# Computational notebook: a nanobody against a stress-response A/B barrel protein

The target is a stress-response A/B barrel domain-containing protein from the Bacteroidota/Chlorobiota group.

Target sequence: MLKHIVMFKLKEDYQGKDKSSLAKEIKEALEKLPSLIPQIKHYEVGINQLDDPRAYDIVLVSAFENKDELEIYRNHSAHKKTLEFILERALDAKVVDYFI

Starting nanobody: QVQLVESGGGLVQAGGSLRLSCAVSGRTFDTNAVGWFRQAPGKEREFVATIIFEYDIKLYADSVKGRFTISRDTAKNMVFLQMNSLKIEDTALYYCAVYLDPTSWRFLSASAYDYWGQGTQVTVSS

In silico complex, binder last:
């Protein structure tokens, strides 16, 4: 089992929407993917709720069978479209991948 | 070192089309994206479009969505901007730029791009 964890840092605003609204939109877009991509074994999206100047804004906690299945997910058209949506709204991301 | 040369600019009537080309040469294997930016007189350089080489993800400024298309020819190290339905407000000096940073997603910010071309002028008349 391969854990794939991504933290996103969001813009303060985009197209008149504040960070809170951007986080909700991204969470909704990500949560559609498990029904479209069978390689996803676990998929949790959390929005930061505590005030900390070091905090990122949103986290994806996911799991895949192995590295090959993660790559199938990354290349899936639904994932690419969601990533396009995220890239318009985010400043960066940090990734941790590890086996369990 | 990376070098960029833009071409394809010119004078065109509103509603017309142009295709810009960006030839990318030199040390290119570290390139993560190529973007197009534009600058009208008295204004700051603004984002137009970028192509992110991983998965060929394309991002567009809202002002050009549906009218402009970014693409690339990997074999020729060329990036293109097809500009359709041109408006007077599209008049600007257009630049292509190379993005190297593998650790951030600042694709919409001109300051995050590492190498720049000289620019090609696009003038849209009524």
């Amino acid at each position: 089992m391969l854990k794939h964890i991504v933290m996103f840092k969001l813009k303060e605003d985009y197209q008149g929407k504040d960070k809170s609204s951007l986080a909700k939109e991204i969470k909704e877009a990500l949560e559609k993917l498990p029904s479209l991509i069978p390689q996803i074994k676990h998929y949790e999206v959390g929005i930061n709720q505590l005030d900390d100047p070091r905090a990122y804004d949103i986290v994806l906690v996911s799991a895949f069978e192995n590295k090959d299945e993660l790559e199938i997910y990354r290349n899936h058209s639904a994932h690419k479209k969601t990533l396009e949506f995220i890239l318009e709204r985010a400043l960066d991301a940090k990734v941790v991948d590890y086996f369990i | 070192q990376v070098q960029l040369v833009e071409s394809g600019g010119g004078l065109v009537q509103a509603g017309g089309s142009l295709r810009l080309s960006c030839a990318v040469s030199g040390r290119t294997f570290d390139t993560n994206a190529v973007g197009w930016f534009r600058q009208a007189p008295g204004k700051e350089r603004e984002f137009v479009a970028t192509i992110i080489f991983e998965y060929d993800i394309k991002l567009y400024a809202d002002s050009v969505k549906g009218r402009f298309t970014i693409s690339r020819d990997t074999a020729k190290n060329m990036v293109f901007l097809q500009m359709n339905s041109l408006k007077i407000e599209d008049t600007a000096l257009y630049y292509c730029a190379v993005y190297l940073d593998p650790t951030s997603w600042r694709f919409l910010s001109a300051s995050a791009y590492d190498y720049w071309g000289q620019g090609t002028q696009v003038t849209v008349s009524s």

Every structure and every binding outcome described here was computed, not measured. Residues are numbered sequentially along each chain.

## Step 1: Tyr55Trp

Position 55 lies in CDR2, the nanobody's second binding loop. In the starting design, Tyr55 packed against the target's helix residues Arg74, Asn75 and Lys80. The mutation swapped one aromatic side chain for a larger one.

The change is computed to be favorable, and Trp55 entered the current lead. Its side chain hydrogen-bonded to the backbone of Arg74 and packed on Lys80 and Leu83, while its own backbone hydrogen-bonded to Lys80. The likely gain is a broader aromatic surface that reaches greasy Leu83 and still offers a polar group.

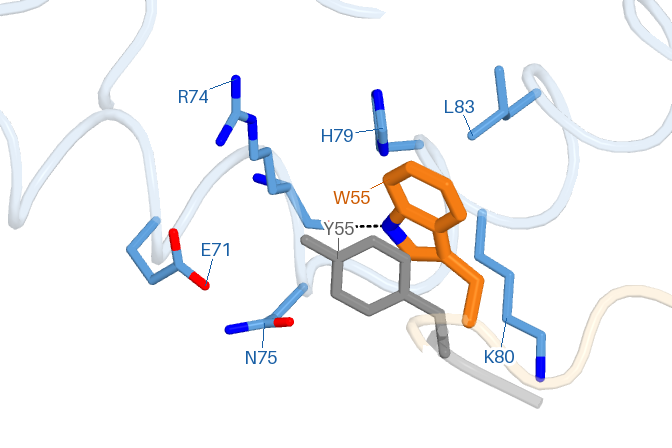
Close-up of Tyr55Trp, with the old side chain in gray, the new one in orange and target residues Glu71, Arg74, Asn75, His79, Lys80 and Leu83 in blue. Here and below, any dashes link polar atoms that lie close in one sampled model; a bond that most other predictions lack is treated as absent in the text.

## Step 2: Leu59Met

Leu59, also in CDR2, rested on the target's Leu87 and Glu88, near the end of a helix. Methionine is similarly greasy but more flexible.

Predicted affinity fell, so leucine stayed. Met59 kept both neighbors, and its own contacts therefore don't explain the drop. Elsewhere, the binder's Trp55 lost its hydrogen bond to the Arg74 backbone and its packing on Lys80, which may account for part of it.

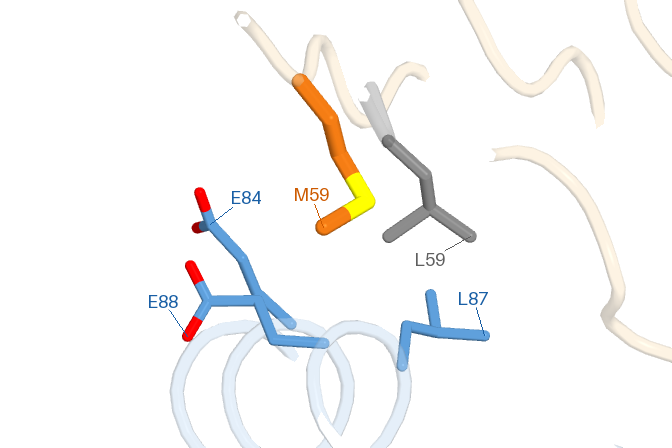
Close-up of Leu59Met, with target residues Glu84, Leu87 and Glu88.

## Step 3: Arg106His

Arg106 sits in CDR3, the third binding loop, where it packed on the target's strand residue Asp92. Histidine is smaller and mostly uncharged at neutral pH.

This variant ranked lower than the current lead, which was left unchanged. His106 moved its contact to Leu91. A plausible reason is the loss of a firm positive charge beside acidic Asp92, though Trp55 also lost contacts with Arg74 and Lys80.

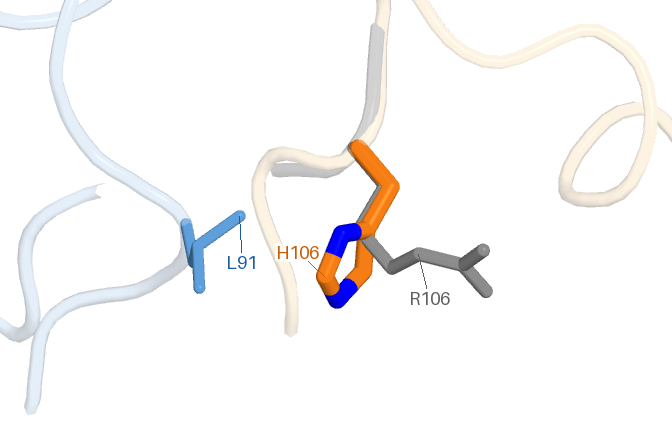
Close-up of Arg106His, with the old binder laid onto the new pose and target residue Leu91 drawn.

## Step 4: Leu108Tyr

Leu108, in CDR3, only grazed the target's Lys11 and Ala90, both in loops. Tyrosine brought an aromatic ring and a hydroxyl group to the same place.

The mutation is expected to help, and it was carried forward. Tyr108 packed on Lys11, and its side chain hydrogen-bonded to the backbone of Leu87. The binder's Trp105 and Phe107 also came to rest on Leu87. The ring and hydroxyl together probably suit this mixed greasy and polar spot better than a plain greasy chain.

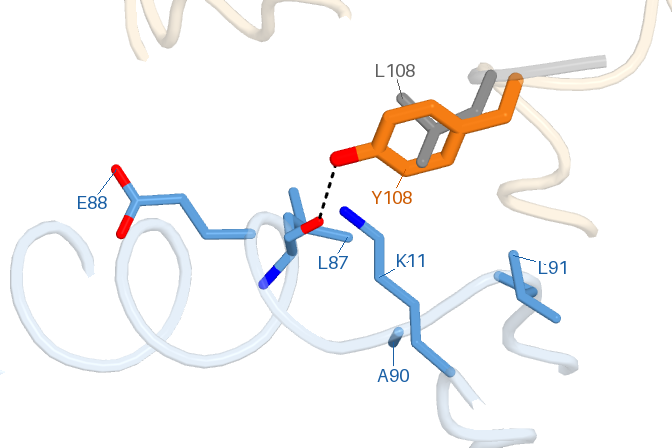
Close-up of Leu108Tyr, with target residues Lys11, Leu87, Glu88, Ala90 and Leu91.

## Step 5: Pro102Ser

Pro102 is a CDR3 residue that made no lasting contact with the target. The mutation replaced a rigid residue with a small, polar one.

With serine here, the design is expected to be a stronger binder, and it became the current lead. Ser102 had no steady target contact either, so the contacts offer no explanation for the gain.

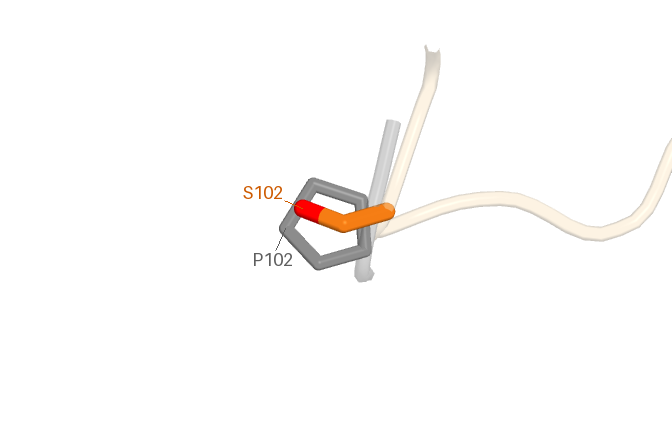
Close-up of Pro102Ser, with no target residue close enough to be drawn.

## Step 6: Phe53Leu

Phe53 belongs to CDR2 but had no steady contact with the target. Leucine kept the position greasy while removing the aromatic ring.

Predicted affinity was essentially unchanged, and phenylalanine was retained. Leu53 also stayed clear of the target, which fits the flat result.

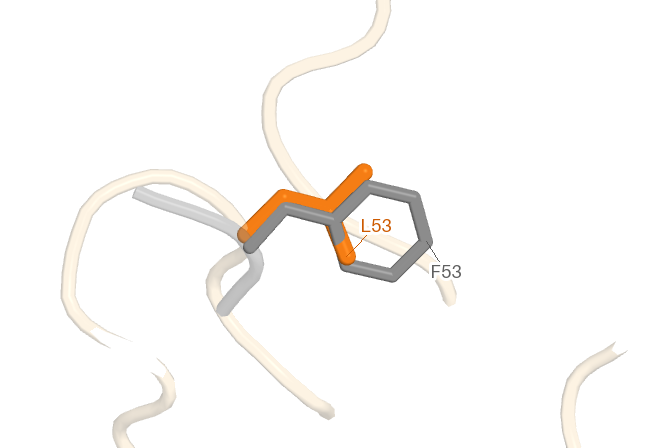
Close-up of Phe53Leu, with no target residue close enough to be drawn.

## Step 7: Phe107Val

Phe107, in CDR3, packed on the target's Leu87. Valine is greasy too, but much smaller.

The two versions ranked about level, so Phe107 remained. Val107 lost the Leu87 contact and just brushed Leu91. Nearby, Ile57 let go of Leu87 and Ser104 lost a hydrogen bond to Lys94, while the backbone of Trp105 gained one to Asp92. The phenylalanine ring seems to have contributed little net benefit, despite its contact.

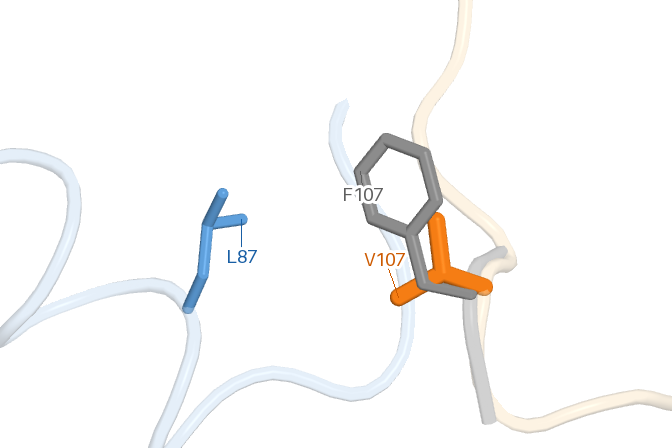
Close-up of Phe107Val, with target residue Leu87.

## Step 8: Ile57Leu

Ile57, in CDR2, packed on Leu83, Glu84 and Leu87 along the target's helix. Leucine has the same atoms, branched at a different point.

The mutation is computed to be strongly unfavorable, and it was dropped. Leu57 still touched Leu83 and Glu84 but exchanged Leu87 for Lys80, and Leu59 lost its packing on Glu88. Since size and greasiness barely differ, the shape of the side chain is the likelier cause.

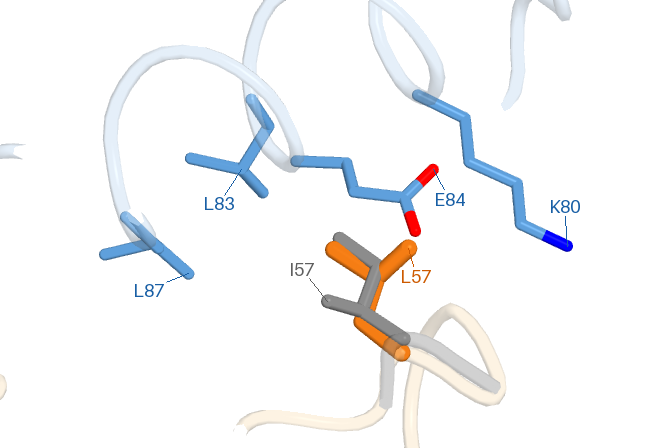
Close-up of Ile57Leu, with target residues Lys80, Leu83, Glu84 and Leu87.

## Step 9: Phe107Gly

This step returned to Phe107, still packed on Leu87 in the current lead. Glycine removed the side chain altogether.

The glycine variant ranked higher and was adopted. Gly107 made no steady contact, and Ile57 again lost Leu87, but Trp55 gained packing on Arg74. Contacts were mostly lost, so they don't clearly explain the improvement. At most, they suggest that a bulky aromatic was not needed here.

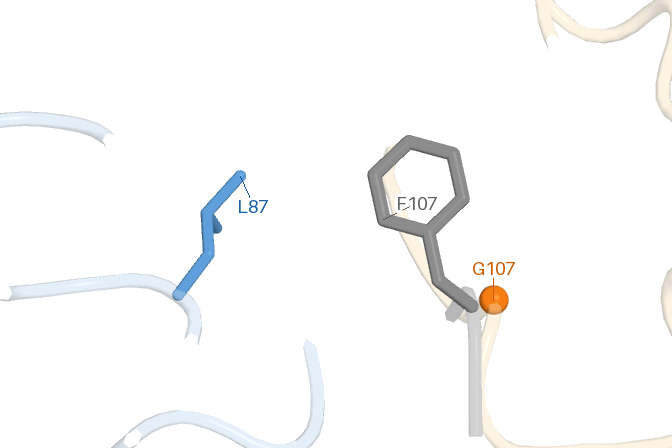
Close-up of Phe107Gly, with target residue Leu87.

## Step 10: Tyr108Ser

Tyr108, brought in at step 4, packed on Lys11 and hydrogen-bonded through its side chain to the Leu87 backbone. Serine kept a hydroxyl but lost the ring.

Predicted affinity fell sharply, and Tyr108 stayed in place. Ser108 merely skimmed Leu91, with both earlier contacts gone. Its hydroxyl is probably on too short a side chain to replace what tyrosine did.

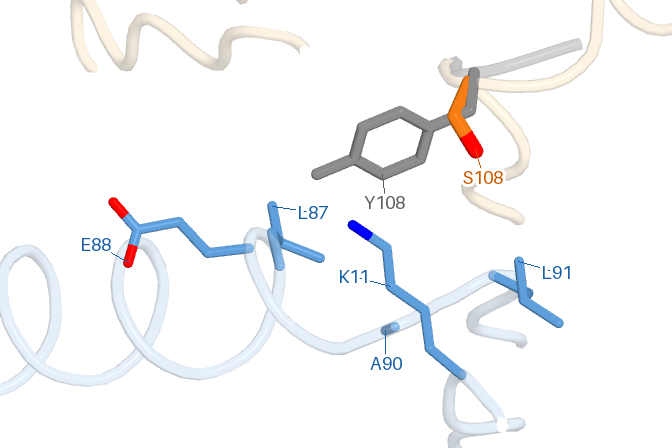
Close-up of Tyr108Ser, with target residues Lys11, Leu87, Glu88, Ala90 and Leu91.

## Step 11: Trp55Phe

By now Trp55 packed on Arg74, His79, Lys80 and Leu83, with a side-chain hydrogen bond to the Arg74 backbone and a backbone hydrogen bond to Lys80. Phenylalanine is aromatic but smaller, and it has no polar group.

The swap is expected to hurt, and tryptophan was kept. Phe55 packed on Arg74, Asn75, Lys80 and Leu83, but both hydrogen bonds disappeared. Greasy packing alone is probably not enough at this partly polar site.

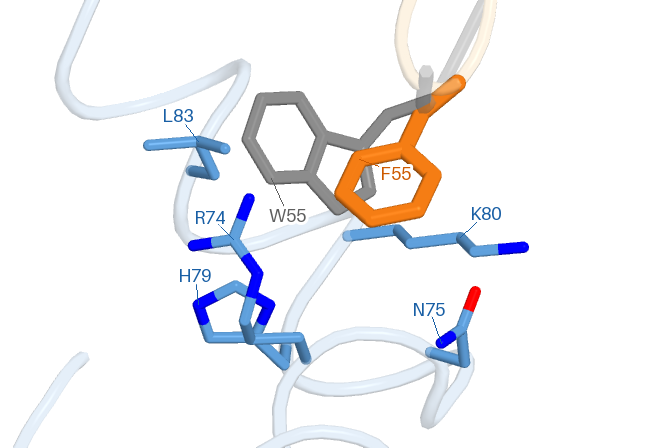
Close-up of Trp55Phe, with target residues Arg74, Asn75, His79, Lys80 and Leu83.

## Step 12: Thr31Ile

Thr31 lies in CDR1, the first binding loop, and had no steady target contact. Isoleucine made the position greasier.

No real change in binding is predicted, and the current lead kept its threonine. Ile31 found no steady contact either, consistent with a position away from the interface.

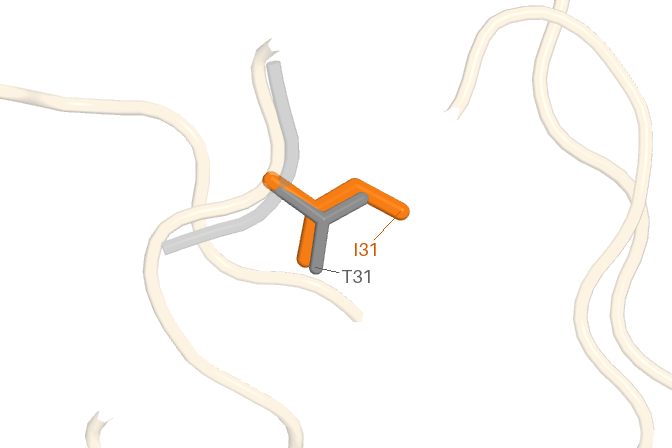
Close-up of Thr31Ile, with no target residue close enough to be drawn.

## Step 13: Phe29Ser

Phe29 is another CDR1 residue without a steady target contact. Here a large aromatic gave way to a small polar residue.

The variant ranked level with the current lead and was not carried forward. Ser29 also made no steady contact, so even this large change in chemistry left the predicted interface little affected.

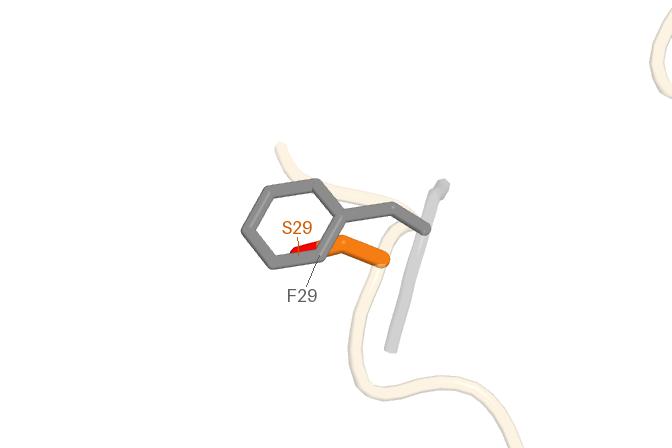
Close-up of Phe29Ser, with no target residue close enough to be drawn.

## Step 14: Trp105Arg

Trp105, in CDR3, packed on the target's Leu87, and its backbone paired with that of Ala93 in a strand. Arginine replaced the aromatic ring with a long, charged chain.

This is predicted to be a far weaker binder, and Trp105 was retained. The modelled complex was too uncertain to assign new contacts. The likely problem is a charged group in place of an aromatic one beside greasy Leu87.

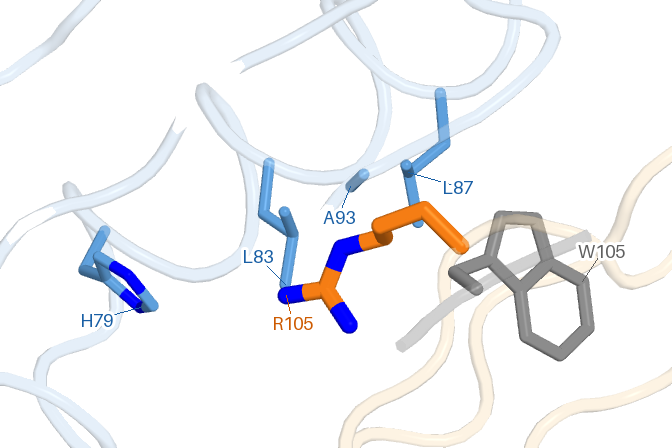
Close-up of Trp105Arg, with the variant laid onto the earlier design's pose and target residues His79, Leu83, Leu87 and Ala93 drawn.

## Step 15: Thr103Gly

Thr103, in CDR3, met the target through a backbone-to-backbone hydrogen bond with strand residue Val95. Glycine removed the side chain and kept the backbone.

Predicted binding held steady, and the current lead was not altered. Gly103 made the same hydrogen bond, which suggests that the threonine side chain matters little here.

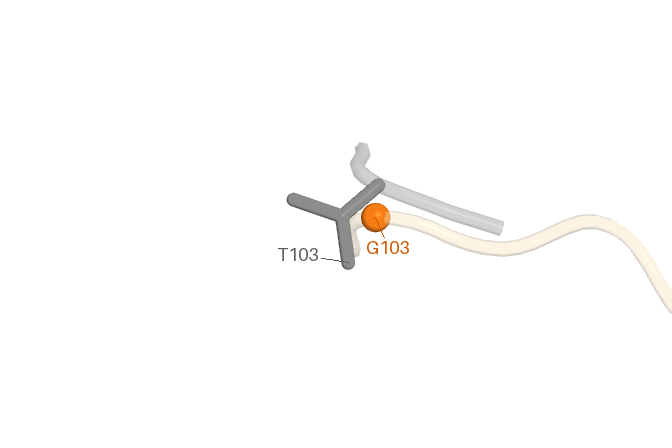
Close-up of Thr103Gly, with no target residue close enough to be drawn.

## Step 16: Ile57Val

In the current lead, Ile57 packed on Leu83 and Glu84. Valine is also branched and greasy, but one carbon shorter.

Predicted affinity dropped steeply, and isoleucine stayed. Val57 held on to Glu84 but lost Leu83. Trp55 also lost its packing on Arg74, and the binder's Lys65 lost its salt bridge with Glu88. The shorter side chain probably fills this greasy spot less well.

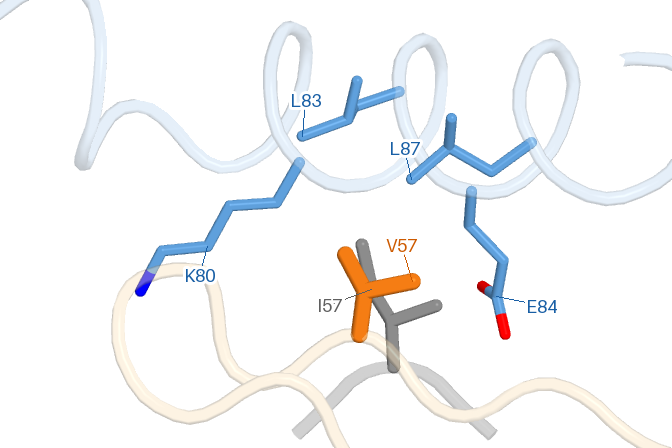
Close-up of Ile57Val, with target residues Lys80, Leu83, Glu84 and Leu87.

## Step 17: Leu59Phe

Leu59 still packed on Leu87 and Glu88. Phenylalanine offered a larger, aromatic surface.

The result is computed to be unfavorable, so Leu59 remained. Phe59 kept both contacts and added Glu84. However, Lys65 lost its hydrogen bond to Tyr14 and its salt bridge with Glu88, and Tyr108 came off Lys11. The added bulk may have disturbed these neighbors.

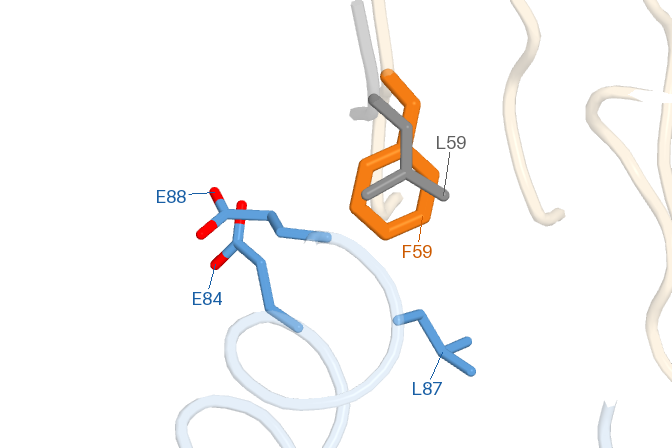
Close-up of Leu59Phe, with target residues Glu84, Leu87 and Glu88.

## Step 18: Tyr108Val

Tyr108 again supplied packing on Lys11 and a side-chain hydrogen bond to the Leu87 backbone. Valine has neither ring nor hydroxyl.

The variant is expected to be a much weaker binder, and it was set aside. Val108 had only a marginal contact with Leu91. Losing both the aromatic surface and the polar group probably explains the fall.

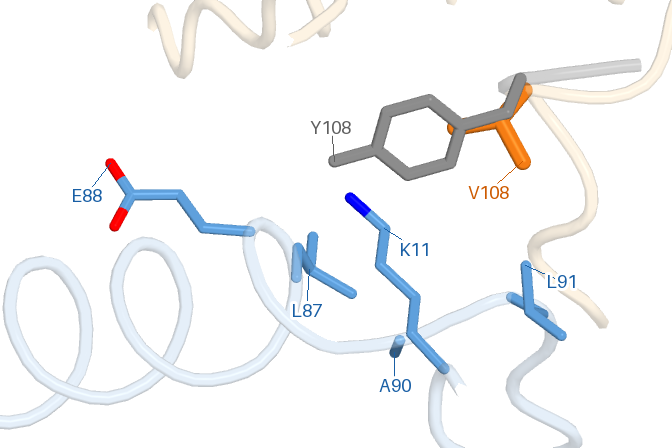
Close-up of Tyr108Val, with target residues Lys11, Leu87, Glu88, Ala90 and Leu91.

## The final design

The best design overall combines Tyr55Trp/Pro102Ser/Phe107Gly/Leu108Tyr. It is predicted to bind far more strongly than the starting nanobody, and its modelled interface is confident.

Final nanobody: QVQLVESGGGLVQAGGSLRLSCAVSGRTFDTNAVGWFRQAPGKEREFVATIIFEWDIKLYADSVKGRFTISRDTAKNMVFLQMNSLKIEDTALYYCAVYLDSTSWRGYSASAYDYWGQGTQVTVSS

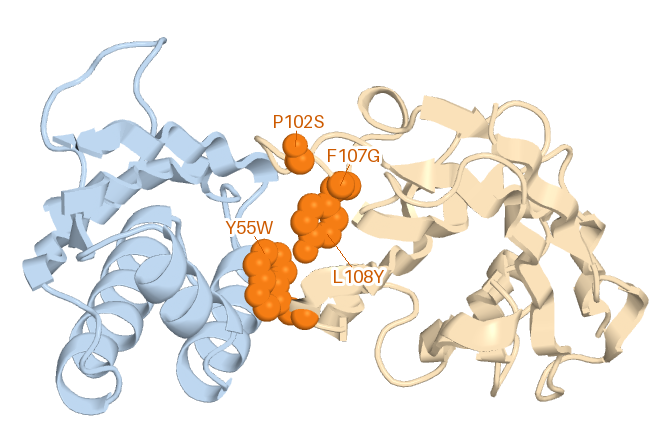
The whole final complex, with the target in pale blue, the binder in pale orange and the side chains that differ from the start as orange spheres.

## What this target wants from a binder

The predictions favor a CDR2 that lies along the target's helix. Position 55 calls for a large aromatic that can also hydrogen-bond: tryptophan ranked above both tyrosine and phenylalanine. Position 57 is the strictest in this loop. Isoleucine suits Leu83 and Glu84, while leucine and valine were both predicted to be far worse. Leucine is favored at 59, beside Leu87 and Glu88, over methionine or phenylalanine, even though those kept the same contacts.

In CDR3, tyrosine is strongly preferred at 108, where it packs on Lys11 and hydrogen-bonds to the Leu87 backbone. Leucine, serine and valine all ranked lower. An aromatic at 105 is the safer choice next to Leu87, and a charged arginine there is best avoided, although no other replacement was tried. Arginine at 106 suits Asp92 better than histidine did. Lys65, in the framework, pairs with Glu88, but it was never varied.

Some gains remain unexplained. Glycine at 107 and serine at 102 were each favored without new contacts of their own, so neither supports a general rule. Positions 29, 31, 53 and 103 tolerated the single change tried at each, which makes them less promising places to seek affinity.